The target is centromere protein S from Tetrapoda.

Target sequence: MEEEAETEEQQRFSYQQRLKAAVHYTVGCLCEEVALDKEMQFSKQTIAAISELTFRQCENFAKDLEMFARHAKRTTINTEDVKLLARRSNSLLKYITDKSEEIAQINLERKAQKKKKSEDGSKNSRQPAEAGVVESEN

Starting minibinder sequence: NKKERLKIIVEIQYKALQKLMEELLEKILEYEEDDDDDDDDKEERIELIFEILKFNIKNILIYVVNQ

Predicted complex (target, then binder):
């Protein structure tokens, strides 16, 4: 009576069904937005088809990311792997790269503010560690 | 301003989908095992994935509208 394997497989199936439902709902809301903007209607069949395609894309993204990491001999996914999902569209890749830089800049500034808030006089401390690392020289 | 209210609703739905997808990606990919990864870096990756999804959904919708 070992439930561990069944529990994992049942949990994976349950999560996939939740993702499928969430994708369907989100696509429906987006279709309604476009319908109002363009003064048109999308049939239930069209919404269901777009939702199915979107869900398949989510599945394919997960498989691709795993393969990208595995090809690089890694067990973890990184930002470069995510950028490869946009590899087939140069405009999308450009947009995603720019977005990544924007997020990284925001996070860097947030970390700098956090350091400043600590008020440790931290810019030029009299710690024995010098800011200039000993660089390897010729 | 019905169009603006719908945009807010769609944004809320994308955030809910993002949160759910993050949870499911963690379970499916198991990529967080024994990682010193920064929470900011993980959140960035998930946000970029959702930006790609949004782009692809919008392209499908533009194609459908033009048919």
């Amino acid at each position: 009576m070992e439930e561990e394997a069944e529990t994992e497989e049942q949990q994976r199936f349950s999560y996939q069904q939740r993702l499928k439902a969430a994708v369907h709902y989100t696509v429906g809301c987006l279709c309604e937005e476009v319908a109002l903007d363009k003064e048109m209607q999308f049939s239930k069949q069209t919404i269901a088809a777009i939702s199915e395609l979107t869900f398949r894309q989510c599945e394919n993204f997960a498989k691709d990311l795993e393969m990208f990491a595995r090809h690089a001999k890694r067990t973890t996914i990184n930002t470069e792997d995510v950028k490869l999902l946009a590899r087939r569209s140069n405009s999308l890749l450009k947009y995603i790269t720019d977005k990544s830089e924007e997020i990284a800049q925001i996070n860097l500034e947030r970390k700098a503010q956090k350091k400043k808030k600590s008020e440790d006089g931290s810019k030029n401390s009299r710690q024995p560690a010098e800011a200039g690392v000993v660089e390897s020289e010729n | 301003n019905k169009k603006e209210r719908l945009k807010i609703i769609v944004e809320i739905q994308y955030k809910a989908l993002q949160k759910l997808m993050e949870e499911l990606l963690e379970k499916i990919l198991e990529y967080e095992e024994d990682d010193d990864d920064d929470d900011d870096d993980k959140e960035e990756r998930i946000e970029l994935i959702f930006e790609i999804l949004k782009f692809n959904i919008k392209n499908i919708l533009i194609y459908v509208v033009n048919q």

All structures and binding outcomes here are computed predictions, with no measured affinities behind them.

Trial 1 applies p.Val10Ala + p.Tyr14Ile + p.Leu20Met + p.Ile28Leu to the binder's first helix. On the target, Val10 touches Cys29, Leu30 and Glu33, Tyr14 meets Thr26 and Leu30, Leu20 meets Arg18 and Leu19, and Ile28 grazes Arg12 and Ala62. Predicted affinity is essentially unchanged, so the starting design remains the baseline. Ala10 and Ile14 keep no lasting contact, while Met20 and Leu28 only brush target Ala22 and Arg12, respectively. Binder Lys3 loses its salt bridge to target Asp37, and binder Leu61 gains target Cys31. That these losses cost so little suggests a tolerant part of the interface.

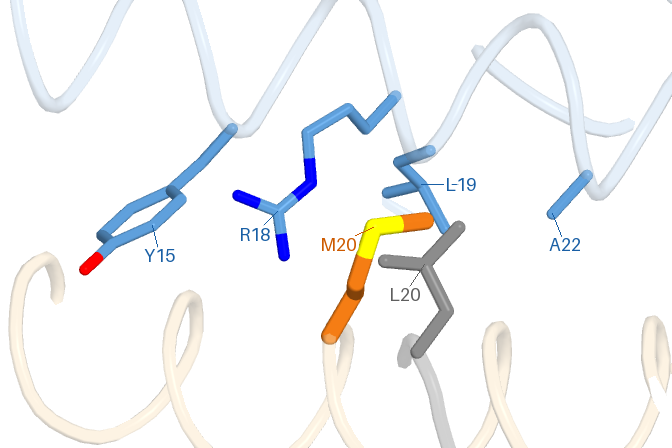
The p.Leu20Met swap near target Tyr15, Arg18, Leu19 and Ala22, with the old side chain gray, the new one orange and target residues blue. The close-ups each come from a single predicted structure, whose polar contacts are dashed; the description keeps to bonds found in a majority of the models.

Trial 2 combines p.Ile9Lys + p.Ile12Val + p.Glu44Leu + p.Asn66Ser. Of these binder residues, only Glu44, in the second helix, engages the target, hydrogen-bonding to Ser100 and resting against Ile103. The set is expected to enhance affinity and becomes the baseline. Leu44 gives up the hydrogen bond but keeps target Ile103, Lys9 reaches target Cys29, and Val12 and Ser66 remain unengaged. Leucine may be a better nonpolar partner for Ile103, although no single swap can be credited.

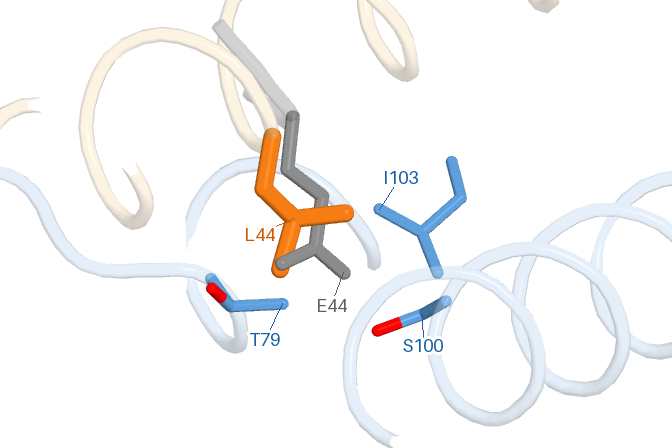
The p.Glu44Leu swap with target Thr79, Ser100 and Ile103.

Trial 3 makes p.Lys27Leu late in the first helix, where the lysine lies against target Tyr15. The calculation disfavors it, and the baseline stands. Leu27 only skims target Gln11 and Tyr15, and binder Ile49 loses contact with target Phe61. A short, branched side chain probably covers the tyrosine ring less well than the long stem of lysine.

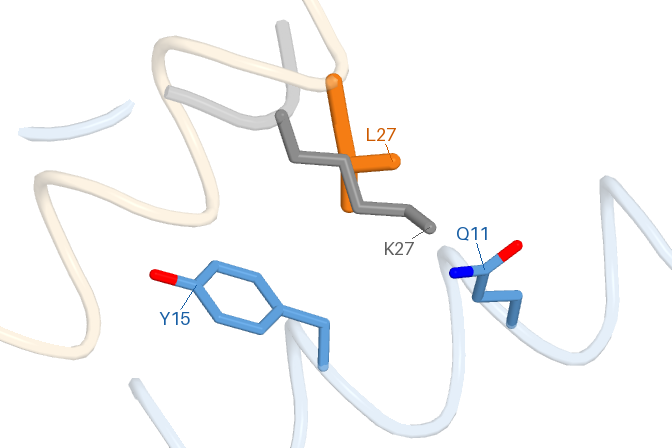
The p.Lys27Leu swap with target Gln11 and Tyr15.

Trial 4 tests p.Leu6Phe early in the first helix, at a leucine touching target Glu32, Glu33 and Leu36. It is expected to reduce affinity and is dropped. Phe6 retains only Glu32, and binder Lys9, Val10 and Gln13 lose target Cys29, Leu30 and Thr26, respectively. The rigid ring may nudge this helix out of place, at a cost that new contacts from binder Ile57 and Leu61 do not repay.

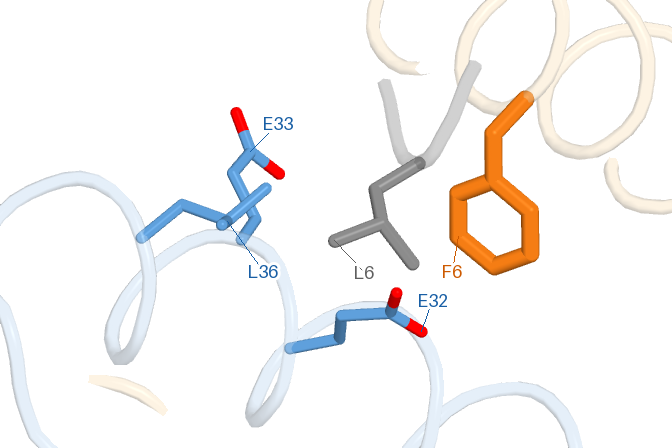
The p.Leu6Phe swap with target Glu32, Glu33 and Leu36.

Trial 5 introduces p.Glu32Lys in the loop between the binder's helices, where the glutamate grazes target Thr75 and Thr76. The calculation is indifferent, and the baseline is kept. Lys32 makes the same faint contacts, so charge appears to matter little beside these neutral residues.

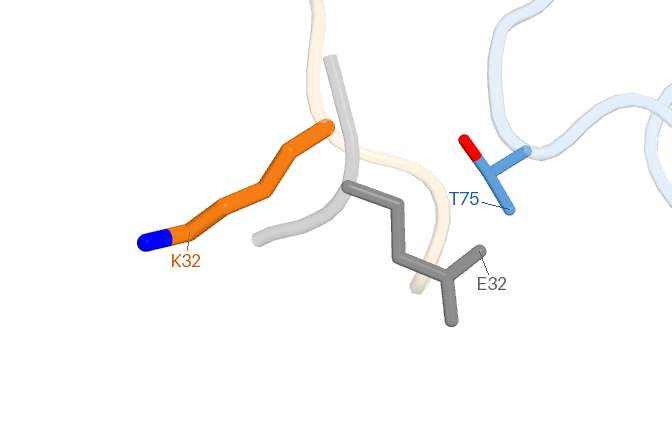
The p.Glu32Lys swap with target Thr75.

Trial 6 is p.Ile52Ala, midway along the second helix, where the isoleucine sits among target Phe61, Leu85 and Ile96. A large drop in affinity is predicted, and the swap is discarded. The variant cannot be placed reliably on the target. Alanine's methyl group presumably leaves much of this hydrophobic pocket empty.

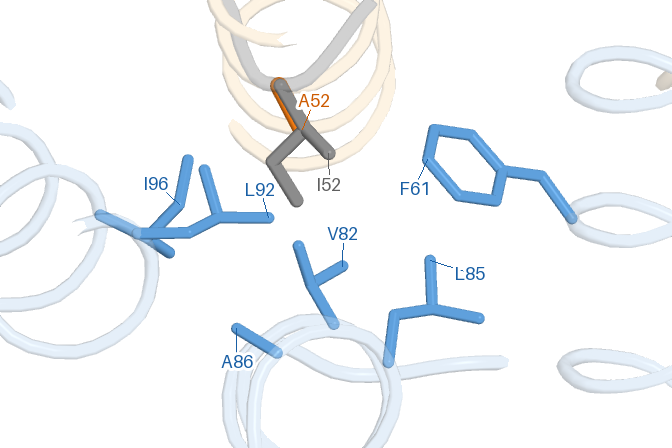
The p.Ile52Ala swap with target Phe61, Val82, Leu85, Ala86, Leu92 and Ile96.

Trial 7 brings together p.Lys2Glu + p.Lys9Arg + p.Glu33Ala + p.Leu53Lys. Binder Lys2 touches target Leu36, Lys9 touches Cys29, the loop's Glu33 brushes Thr76 and Ile77, and Leu53 nestles against Thr54, Cys58 and Phe61. The combination is strongly disfavored by the calculation and is not kept. No dependable binding mode emerges. Burying a lysine charge at the largely nonpolar site of Leu53 is a plausible cause, though that swap is not tested alone.

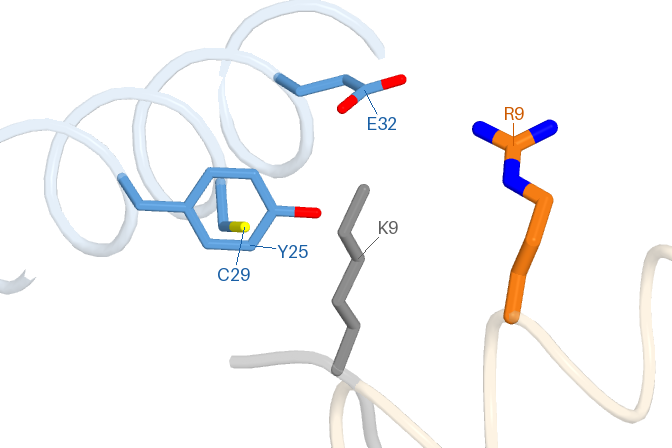
The p.Lys9Arg swap near target Tyr25, Cys29 and Glu32, with the variant superposed on the baseline pose.

Trial 8 applies p.Asp38Glu + p.Asp40Tyr + p.Glu51Met + p.Asn56Thr. Binder Asp38 and Asp40 form salt bridges with target Lys111 and Arg110, respectively, and Asp40 also touches Asn107. Binder Glu51 hydrogen-bonds to target Tyr95, and Asn56 to Gln57. These swaps are expected to reduce affinity sharply, leaving the baseline in place. The variant's position on the target is uncertain. Tyrosine lacks aspartate's charge, methionine bonds poorly to hydroxyls and threonine has less reach than asparagine, so several polar links may fail together.

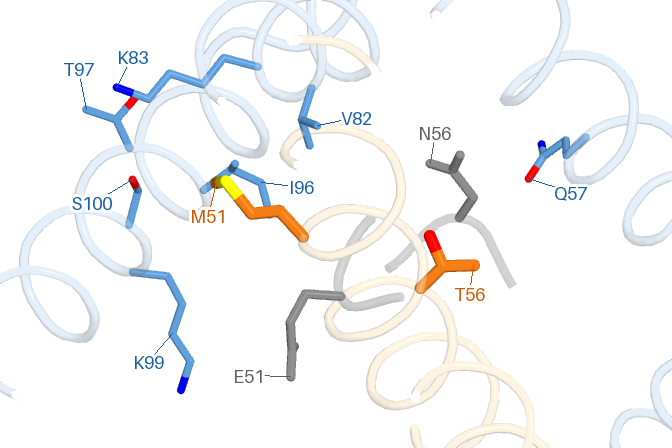
The p.Asn56Thr + p.Glu51Met swaps, superposed on the baseline pose, with target residues including Gln57, Ile96, Lys99 and Ser100.

Trial 9 makes p.Phe55Gln in the second helix, where the ring leans on target Leu92. No real change in affinity is predicted, and Phe55 stays. Gln55 touches both Leu92 and Tyr95 of the target, while binder Glu51 picks up target Ile96. The site is probably exposed enough to accept a long polar side chain in place of a ring.

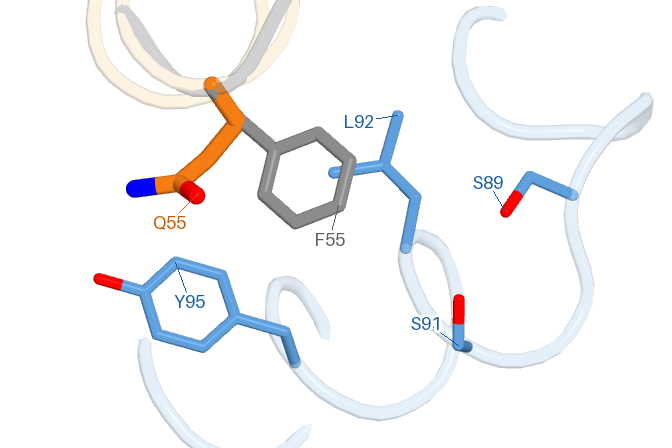
The p.Phe55Gln swap with target Ser89, Ser91, Leu92 and Tyr95.

Trial 10 tests p.Ile57Leu, at a second-helix residue touching target Leu30 and Thr54. The calculation favors this swap, which joins the baseline. Leu57 keeps Leu30 and trades Thr54 for target Val27. Moving the branch point away from the backbone may fit this nonpolar patch better, and leucine also suits a helix well.

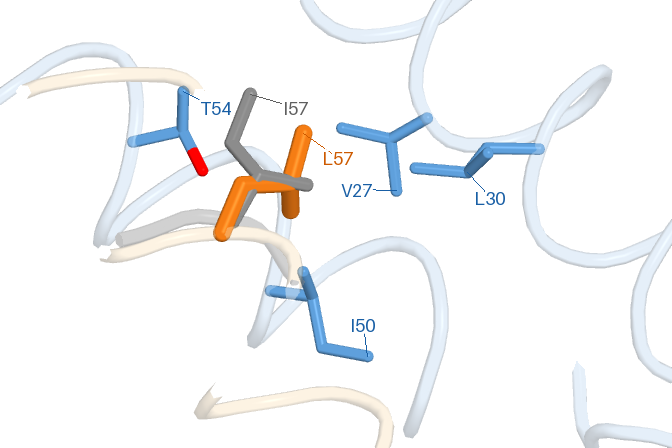
The p.Ile57Leu swap with target Val27, Leu30, Ile50 and Thr54.

Trial 11 is p.Gln13Val in the first helix, where the glutamine lies against target Tyr25 and Thr26. Predicted affinity falls steeply, and the swap is rejected. Val13 turns up beside target Cys31, Phe42 and Ile50, while binder Lys3 loses its salt bridge to target Asp37 and Lys9 its hydrogen bond to target Tyr25. Such different partners imply that the binder has shifted, perhaps because the long polar glutamine helps set the helix's position.

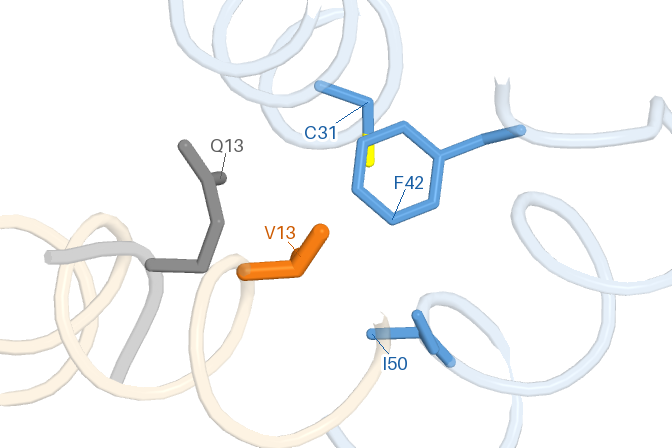
The p.Gln13Val swap near target Cys31, Phe42 and Ile50, with the baseline binder superposed on the variant's pose.

Trial 12 combines p.Met21Leu + p.Ile28Val + p.Tyr31Ser + p.Phe55Asn. These binder residues rest on target Cys58, Ala62, Ile77 and Leu92, respectively. The calculation weighs heavily against the set, so the baseline holds. No trustworthy arrangement of the complex is found. Every replacement is shorter or smaller, and their combined loss of packing may be responsible. Since glutamine is tolerated at position 55, losing that ring is unlikely to be the whole explanation.

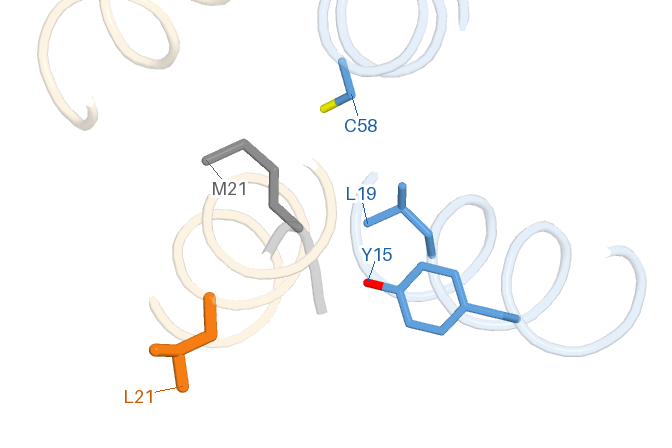
The p.Met21Leu swap near target Tyr15, Leu19 and Cys58, with the variant superposed on the baseline pose.

Trial 13 introduces p.Leu57Asn, where the leucine contacts target Val27 and Leu30. It is expected to reduce affinity greatly and is not adopted. The variant has no well-defined placement. Asparagine resembles leucine in shape, but its amide would find no side-chain hydrogen-bond partner in valine or leucine, which suggests that this position needs to be hydrophobic.

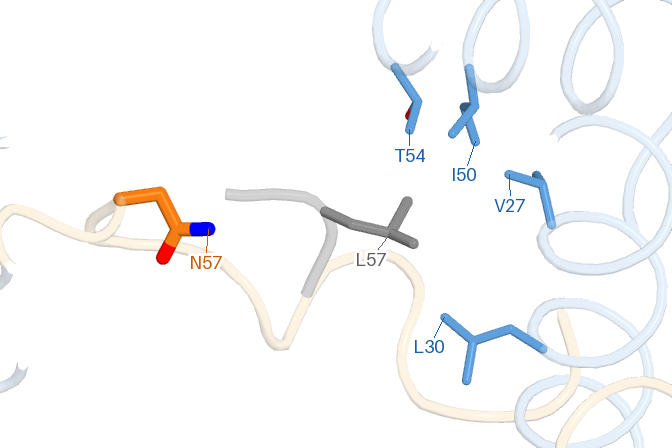
The p.Leu57Asn swap near target Val27, Leu30, Ile50 and Thr54, with the variant superposed on the baseline pose.

Trial 14 applies p.Tyr14Gly + p.Arg45His + p.Ile49Glu + p.Glu51Asp. Binder Tyr14 touches target Thr26, while Arg45 hydrogen-bonds to the backbone of target Ile77 and lies along Asn78, Thr79 and Val82. Binder Ile49 meets target Phe61, Leu65 and Val82, and Glu51 bonds to Tyr95 and touches Lys99. Much weaker binding is predicted, and the baseline is retained. The calculation settles on no credible complex. A carboxylate in the hydrophobic site of Ile49 is one suspect, but glycine could also loosen the first helix, and His45 and Asp51 may fall short of their partners.

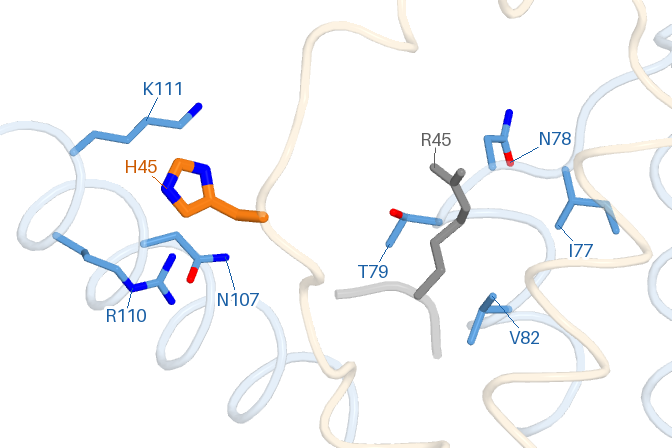
The p.Arg45His swap, superposed on the baseline pose, with target residues including Ile77, Asn78, Thr79 and Val82.

Trial 15 makes p.Ile52Gly, again at the residue enclosed by target Phe61, Leu85 and Ile96. The calculation strongly disfavors it, and Ile52 stays. As with alanine, the binder cannot be docked with any certainty. Glycine may weaken the helix, but alanine generally does not, so an unfilled pocket is the likelier shared cause.

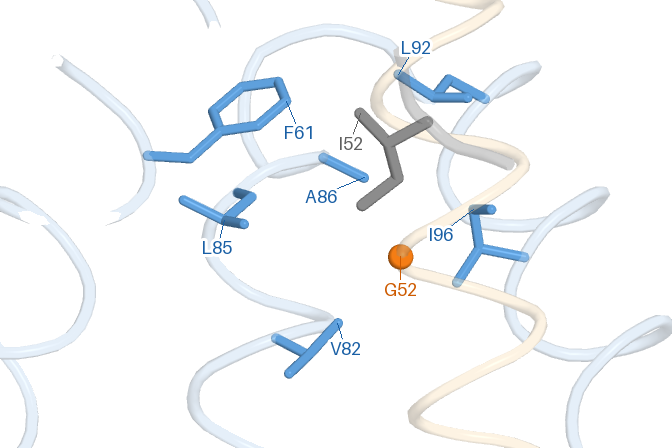
The p.Ile52Gly swap, superposed on the baseline pose, with target residues including Phe61, Leu85 and Ile96.

Trial 16 brings together p.Glu22Pro + p.Glu23Gln + p.Leu29Gln + p.Arg45Trp. Binder Glu22 has no regular partner, Glu23 touches target Tyr15 and forms a salt bridge with Arg18, and Leu29 meets target Glu66 and Ile77. Binder Arg45 bonds to the target's Ile77 backbone and touches Asn78, Thr79 and Val82. A large loss of affinity is expected, and none of the swaps is kept. The binding geometry is left in doubt. Proline may kink the first helix, while the other swaps would remove a charge pair, a nonpolar contact and arginine's hydrogen bond. Their effects cannot be separated.

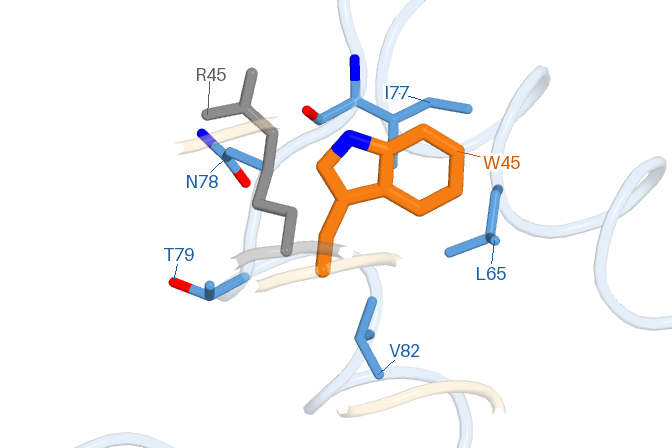
The p.Arg45Trp swap with target Leu65, Ile77, Asn78, Thr79 and Val82.

Trial 17 tests p.Lys27Phe, at the lysine lying against target Tyr15. It is expected to enhance affinity greatly and enters the baseline. Phe27 spans target Arg12, Tyr15 and Gln16. Farther back along the helix, binder Leu6 gains target Asp37 and loses Glu32, Lys9 and Val10 gain target Glu33, and Lys9 lets go of target Tyr25. Because leucine is disfavored here, the benefit probably comes from a broad, flat ring covering the tyrosine and its neighbors rather than from hydrophobicity alone.

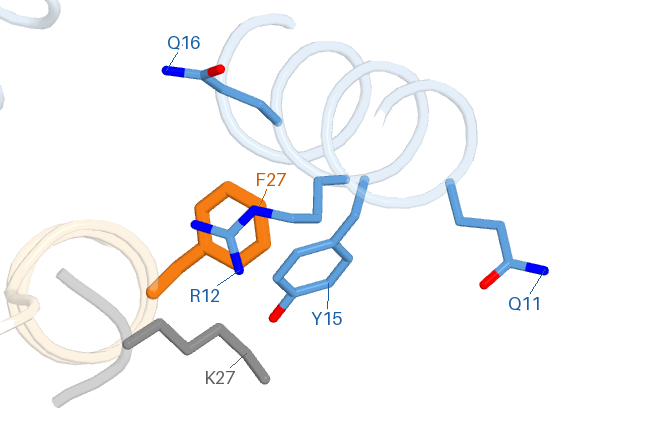
The p.Lys27Phe swap with target Gln11, Arg12, Tyr15 and Gln16.

Trial 18 is p.Lys7Arg, at a first-helix residue with no persistent target contact. Predicted affinity stays about level, and the baseline is unchanged. Arg7 is equally unengaged, consistent with one exposed positive charge replacing another.

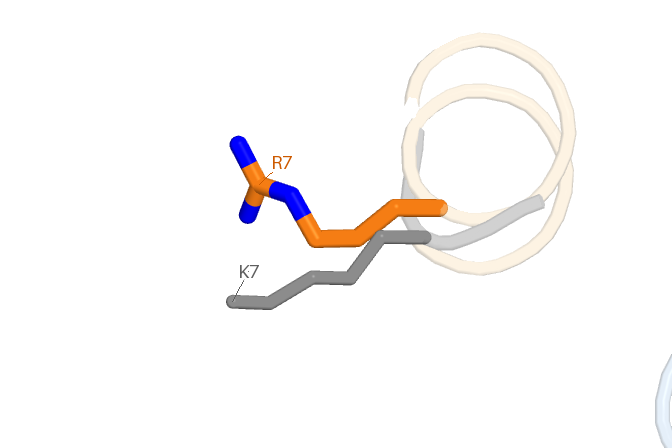
The p.Lys7Arg swap, with no target residue near enough to draw.

The best design overall is that of trial 17, carrying p.Ile9Lys + p.Ile12Val + p.Lys27Phe + p.Glu44Leu + p.Ile57Leu + p.Asn66Ser. Its interface is modelled with confidence, and it is predicted to bind far better than the starting design.

Final sequence: NKKERLKIKVEVQYKALQKLMEELLEFILEYEEDDDDDDDDKELRIELIFEILKFNLKNILIYVVSQ

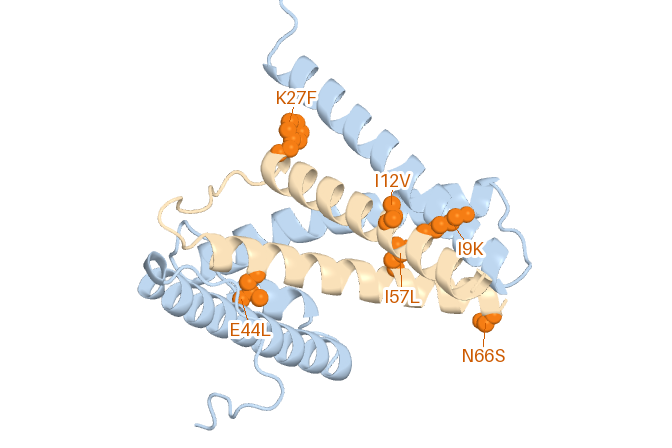
The whole final complex, with the target pale blue, the binder pale orange and side chains that differ from the start as orange spheres.

The predictions favor a binder that fills the target's hydrophobic surface around Phe61, Val82, Leu85 and Ile96 with bulky aliphatic side chains. Binder Ile52 is the clearest case, since both alanine and glycine are strongly disfavored. Its neighbors Ile49 and Leu53 share target Phe61 and probably need to stay uncharged, although that evidence comes from combined swaps. At binder position 27, an aromatic ring against target Arg12, Tyr15 and Gln16 does best, ahead of lysine and then leucine. Position 57 prefers leucine to isoleucine and rejects asparagine, though Leu57 is not among the final model's steady contacts, so direct packing may not fully explain the preference.

Around this core, the final model pairs binder Asp38 and Asp40 with the basic patch at target Arg110 and Lys111, Glu51 with target Tyr95, and Asn56 with target Gln57. It also sets binder Leu44 on target Ile103, and Tyr31 and Arg45 against target Ile77. These look worth keeping, though none is tested alone. The calculations advise against phenylalanine at binder position 6, valine at position 13, and shrinking or adding charge to core side chains, while positions 7, 32 and 55 tolerate the single swaps tried there.